An antibody Fv against an IS30-like helix-turn-helix domain

The binder covers a mostly helical surface, with both charged and nonpolar side chains, on a transposase IS30-like HTH domain-containing protein from Bacillota. All structures and binding effects here are computed, and none is measured.

Target: MARKYRFLSYEDRLKMESMLKNNMSVAAIAGELGMTRAAIYAELRKVGKAKDQKSYSADEAQKQLRR

Starting Fv: VH: EVQLVESGGGLVQPGGSLRLSCAASGFIFSVYGMHWVRQAPGKGLEWVASIRGDSGSTYYADSVKGRFTISADTSKNTAYLQMNSLRAEDTAVYYCARTFVYPKLNNLDYWGQGTLVTVSS VL: DIQMTQSPSSLSASVGDRVTITCRASQSIDDYLAWYQQKPGKAPKLLIYSASRLQSGVPSRFSGSRSGTDFTLTISSLQPEDFATYYCQQSYSSLYTFGQGTKVEIK

The predicted pose of the binder on its target:
């Protein structure tokens, strides 16, 4: 399994938000998005949601992290 | 990569039955819904039925309700359309397509190639 | 029973033209509107989701907009590969419905 260097798109962030709100594990989310677990955790840390994953917002993340 | 492959189409007499299959791969089945959309020769697209991968909930167009049954086998990543009491107006190419089950992305983002069903005497 | 009324049914255009196709919903559907392109003998392809968001891999000459229950697909400069039939589709209801389609033909 080769790791790819890619950034979360807005579509990725929308899927991530919905999957987190529906109690999917980070492992499952990473698998669905074709990303590593580390990349998903890094996204959560960057927007201050590492401790409150269900409050992750795609719109806020997109705004804070710029395109 | 996401792939959807339909099979099971063919020629059948009015009142007959067919079962279509949609073999899916490249995604987590439980966060998507599977849909059947048909297109009669020379006509537009008509949505037929759907099943949610997360809940198993099913929905049907009025034109097929009571005659068609959609189902899925999540262990095989396959959706099915059982078509009973077929009529001439059911003649169409049948596509399967998927949608993400959650709002804002509940559009049909990948489609199969279609399988032809002909209902004729 | 959400009806999608698409207009025109067909149009003729030249390469380079700006093309506009409209779709009207019989009730409010928020932004739950998608546009598809279909070429003869092929499955439909998603172009626009959530009324105005461009699907990955779709050229930027395609755009979508909403005004109330009126939705518009615009092709800013028509290309040879854009001659196709276009469909709108609502996903506000679990009972999806399509517009009747708009055939875009070469002039």

HC and LC mark the binder's heavy and light chains, numbered sequentially along each. Initially, CDR-H3 lies along the target helix spanning E11 to N22, CDR-H1 meets target K15, M24 and E32, and CDR-L2 reaches target Y10. Each mutant is compared with the template, the best design up to that point.

Combining HC I28A, HC K104P and LC Q55H produces tighter predicted binding than the starting design. In CDR-H3, HC P104 rests against target L14, where lysine had no steady contact. In CDR-L2, LC H55 hydrogen-bonds to target E11, which glutamine only grazed. In CDR-H1, HC A28 loses isoleucine's packing and backbone hydrogen bond with target E32. The gains plausibly outweigh that loss, though no edit is isolated. This mutant becomes the template.

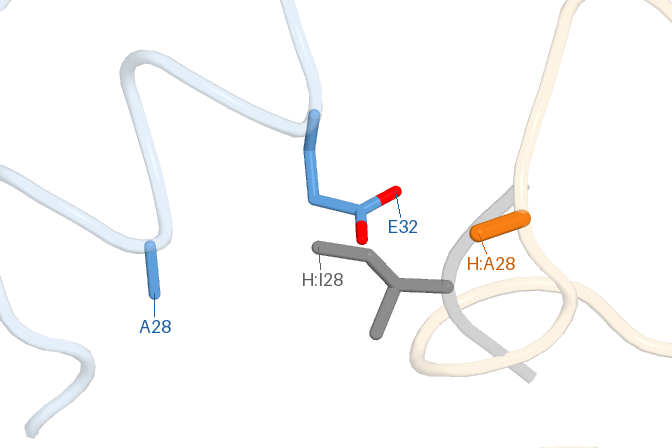
HC I28A near target A28 and E32, with the old side chain gray, the new one orange and target residues blue. In every panel, a dashed line is a polar contact in that particular model; the discussion ignores those that don't recur across predictions.

For the HC V31T and LC S56Y mutant, binding probably persists unchanged. HC T31 trades valine's packing against target M24 and E32 for a hydrogen bond to E32, while LC Y56 loses serine's backbone hydrogen bond to target E11. These shifts may cancel, and the template stays.

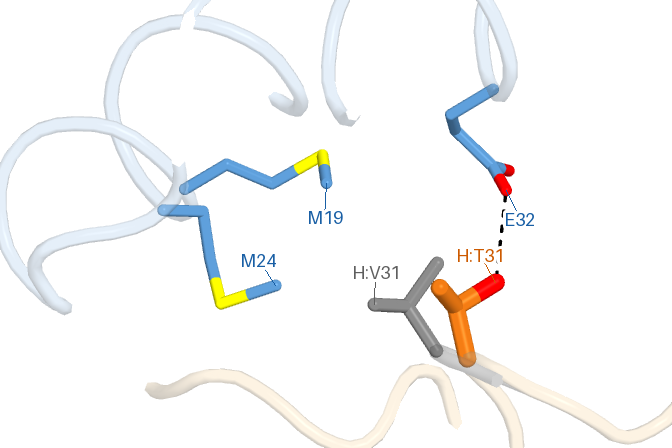
HC V31T with target M19, M24 and E32.

Together, HC S30N, HC V31A and HC L105F sharply decrease predicted affinity. The mutant cannot be placed reliably on the target. In the template, HC S30 hydrogen-bonds to target E32, HC V31 touches M24 and E32, and HC L105 nestles among E11, L14 and K15. Alanine may be too small or phenylalanine too bulky, but the effects cannot be separated.

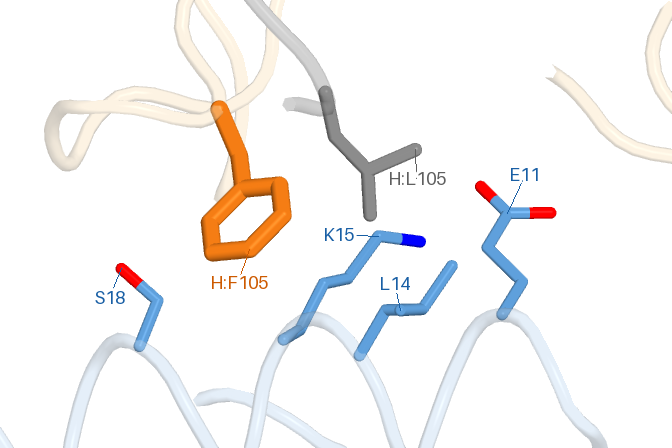
HC L105F with target E11, L14, K15 and S18.

With HC P103K and LC Y96W, modelled binding improves. HC K103 keeps proline's backbone hydrogen bond to target S18, and neither residue at LC 96, in CDR-L3, steadily touches the target. The contacts do not explain the gain. Both edits enter the template.

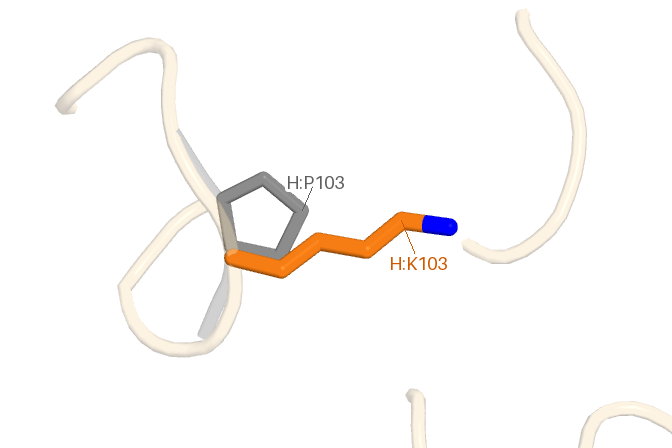
HC P103K, with no target residue close enough to draw.

Making HC K103P, HC P104K and LC H55Q produces far looser predicted binding. These edits restore starting residues at positions that contact target S18, L14 and E11 respectively, and no dependable binding arrangement emerges. At least one of the replaced residues appears important to this template.

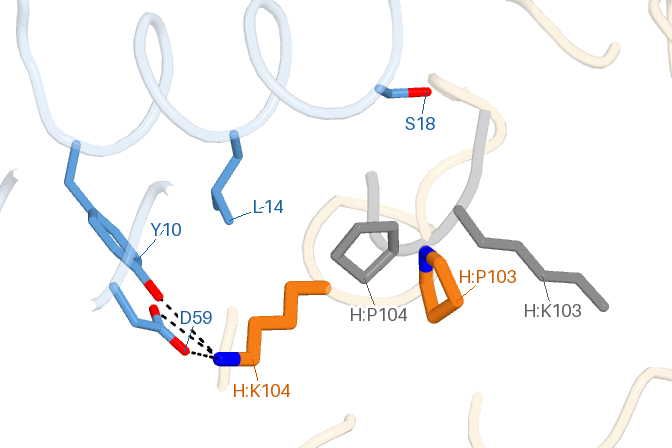
HC P104K and HC K103P with target Y10, L14, S18 and D59.

For the HC V31L mutant, binding probably improves. Leucine keeps valine's contacts with target M24 and E32 and also reaches M19, while HC A28 regains the backbone hydrogen bond to E32. A longer nonpolar side chain seems to suit these flexible, greasy methionines. The edit is carried forward.

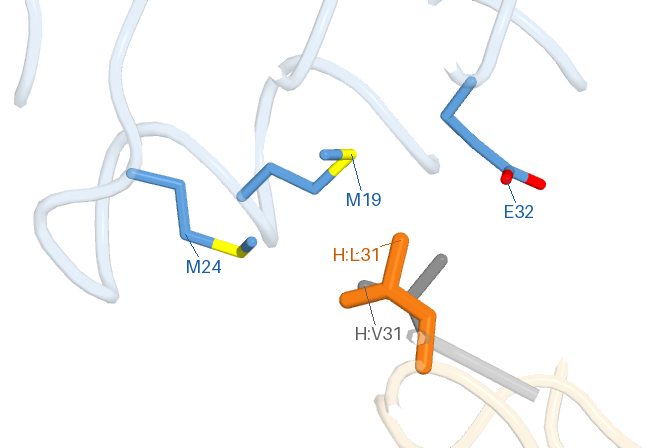
HC V31L with target M19, M24 and E32.

The pair HC F100L and HC Y102P greatly decreases computed affinity. In the template, HC F100 lies against target K15 and M19, and HC Y102 against S18 and N22. The mutant's position is uncertain, but removing both rings likely strips surface from the center of the interface, and proline may also distort CDR-H3.

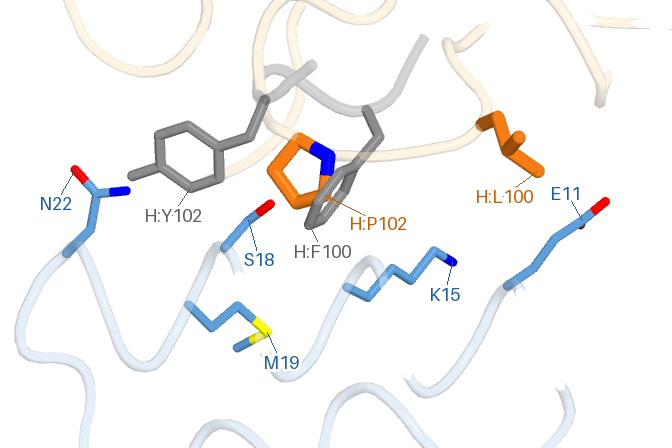
HC F100L and HC Y102P, overlaid on the template's pose, with target E11, K15, S18, M19 and N22.

With HC S30N, HC L31I and HC K103V, predicted binding worsens greatly. HC I31 still touches target M24 and E32 but misses M19, perhaps because isoleucine branches nearer the backbone, and the HC A28 hydrogen bond to E32 disappears. HC 30 has no steady contact before or after, and HC 103 only brushes target S18 either way. The drop fits a role for leucine's reach, although the other edits may contribute.

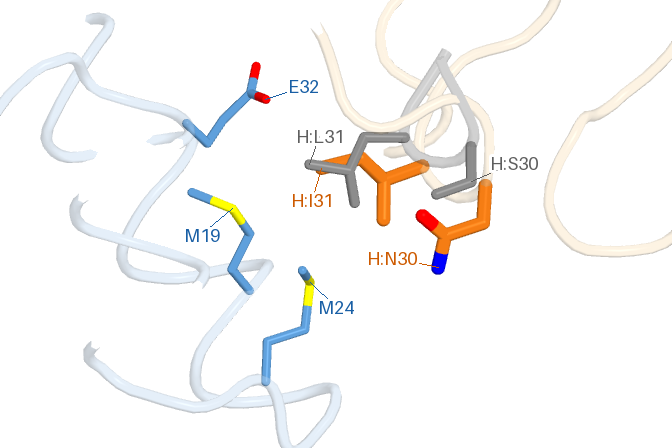
HC L31I and HC S30N with target M19, M24 and E32.

LC Y32N produces predicted binding about equivalent to the template's. Neither side chain at this CDR-L1 position steadily contacts the target, which probably explains the tolerance. The edit is not kept.

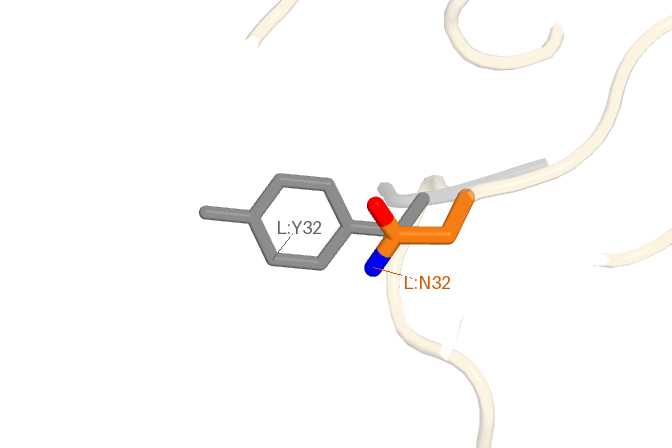
LC Y32N, with no target residue within drawing range.

For the HC F27R, HC Y102Q and LC S56N mutant, binding probably deteriorates steeply. HC Q102 replaces tyrosine's packing against target S18 and N22 with a hydrogen bond to S18, and HC 27 remains peripheral. LC N56 adds hydrogen bonds to target S9 and D12, and HC R98 forms a salt bridge with target E32. However, HC A28 and HC L31 lose their hold on E32, and HC Y32 its hydrogen bond to target K15. The new polar contacts apparently cannot offset these losses.

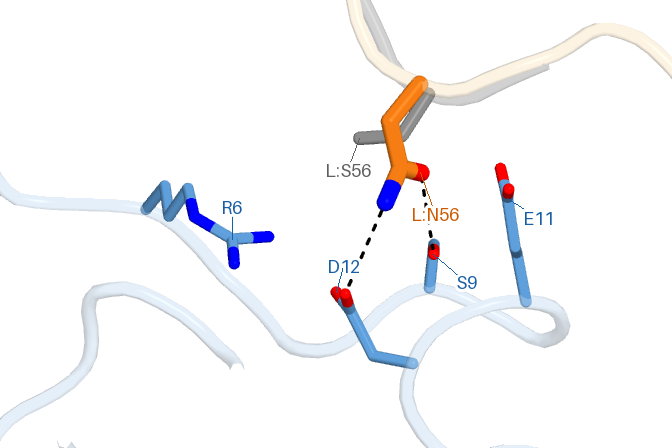
LC S56N with target R6, S9, E11 and D12, the old binder overlaid on the new pose.

Within CDR-H1, HC G33T increases predicted affinity. Neither glycine nor threonine steadily touches the target, but HC Y102 now reaches target M19, while HC L31 leaves M24. The effect is presumably indirect, perhaps through a stiffer loop or support for neighboring side chains. This mutant is the new template.

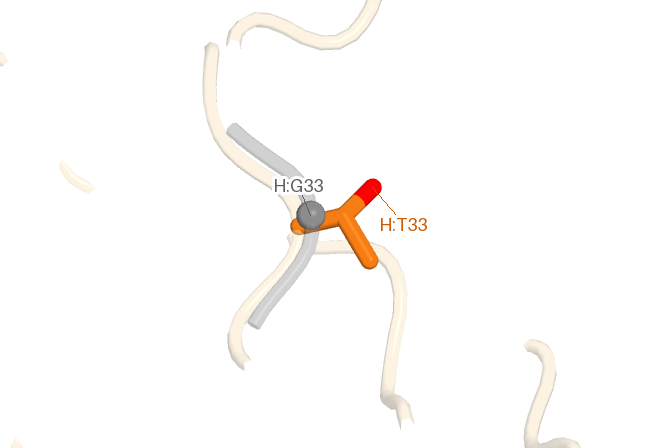
HC G33T, with no target residue near enough to show.

With LC R53Y, modelled binding worsens. Arginine hydrogen-bonds to target Y10, whereas tyrosine only leans against it, and HC Y102 loses its contact with target M19. Arginine's long, flexible hydrogen-bond donor seems the better partner here, and it stays.

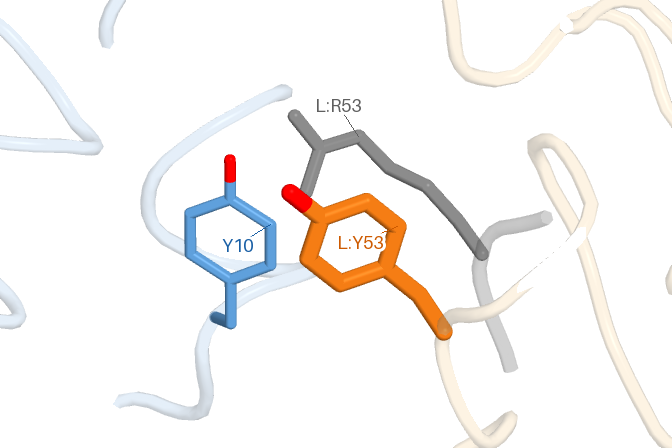
LC R53Y with target Y10.

Pairing HC G53L with LC Y32N produces roughly equivalent predicted binding. Neither position, in CDR-H2 and CDR-L1 respectively, engages the target steadily before or after, so the template is retained.

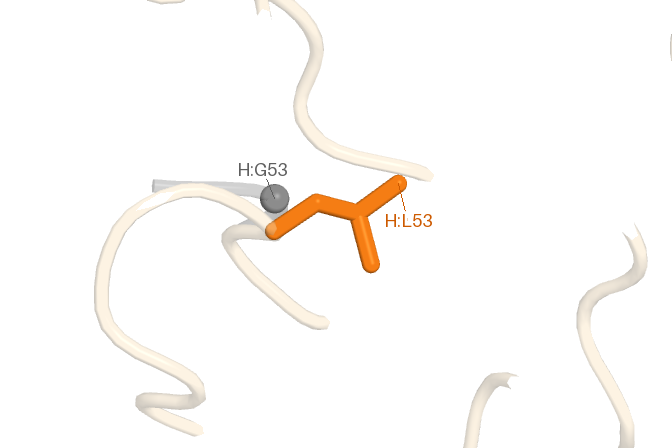
HC G53L, with no target residue close enough to draw.

For the HC G53L, HC L105M and LC Y32N mutant, binding probably stays about the same. Only HC L105M distinguishes it from the previous mutant. Methionine touches target E11, L14 and K15 just as leucine does, suggesting that either aliphatic side chain fits. Elsewhere, HC F100 gains contact with target E32 and HC L31 loses M19. None of these edits is kept.

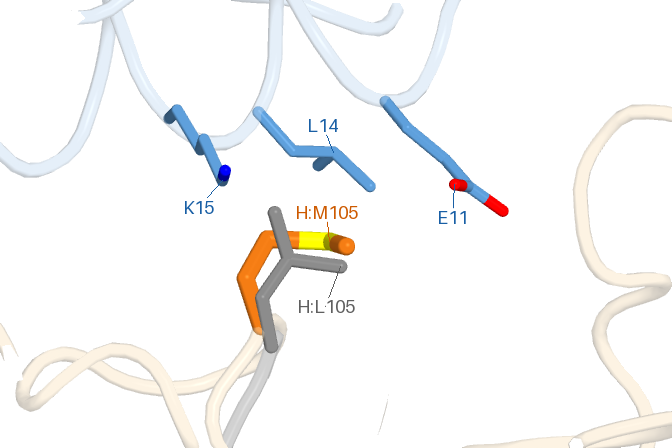
HC L105M with target E11, L14 and K15.

HC F100E with HC K103L decreases predicted affinity by a wide margin, and the complex cannot be modelled with confidence. HC K103 only skims target S18 in the template, whereas HC F100 covers K15 and M19. Glutamate could in principle pair with K15, but it sacrifices the ring and puts charge beside a methionine. That is a likely cause, although HC K103L may share responsibility.

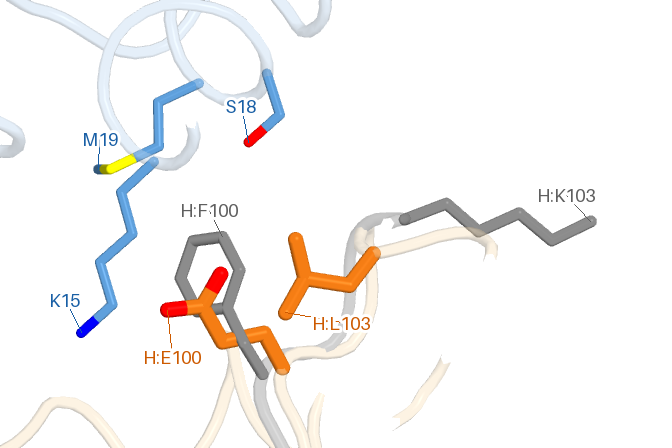
HC F100E and HC K103L, superimposed on the template's pose, with target K15, S18 and M19.

The best design overall is the template carrying HC I28A, V31L, G33T, P103K and K104P, with LC Q55H and Y96W. It is predicted to bind far better than the start, with moderate confidence in the interface.

Final Fv: VH: EVQLVESGGGLVQPGGSLRLSCAASGFAFSLYTMHWVRQAPGKGLEWVASIRGDSGSTYYADSVKGRFTISADTSKNTAYLQMNSLRAEDTAVYYCARTFVYKPLNNLDYWGQGTLVTVSS VL: DIQMTQSPSSLSASVGDRVTITCRASQSIDDYLAWYQQKPGKAPKLLIYSASRLHSGVPSRFSGSRSGTDFTLTISSLQPEDFATYYCQQSYSSLWTFGQGTKVEIK

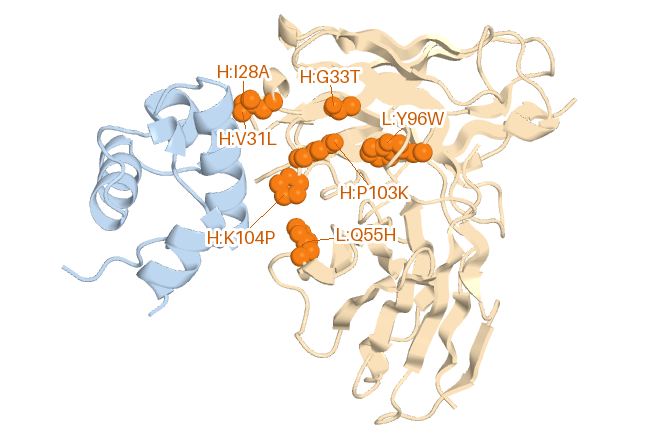
The final complex, with the target pale blue, the binder pale orange and side chains that differ from the start as orange spheres.

The predictions favor aromatic and nonpolar cover along the target helix: rings at HC 100 and 102 over K15, S18, M19 and N22, proline at HC 104 against L14, and leucine or methionine at HC 105. In CDR-H1, they favor leucine at HC 31 reaching target M19 and threonine at HC 33. Hydrogen bonds flank this core, from HC Y32 to target K15 and E32, the HC A28 backbone to E32, LC R53 to Y10, and LC H55 and the LC S56 backbone to E11. Evidence for HC 100, 102 and 104 and LC 55 comes only from combined edits.

The predictions disfavor tyrosine at LC 53 and combinations that remove the rings at HC 100 or 102, even when hydrogen bonds appear elsewhere. Mutants containing HC S30N, HC L105F or a replacement for HC K103 also fare poorly, though always alongside other edits. The substitutions tried at HC 53 and LC 32 make little predicted difference.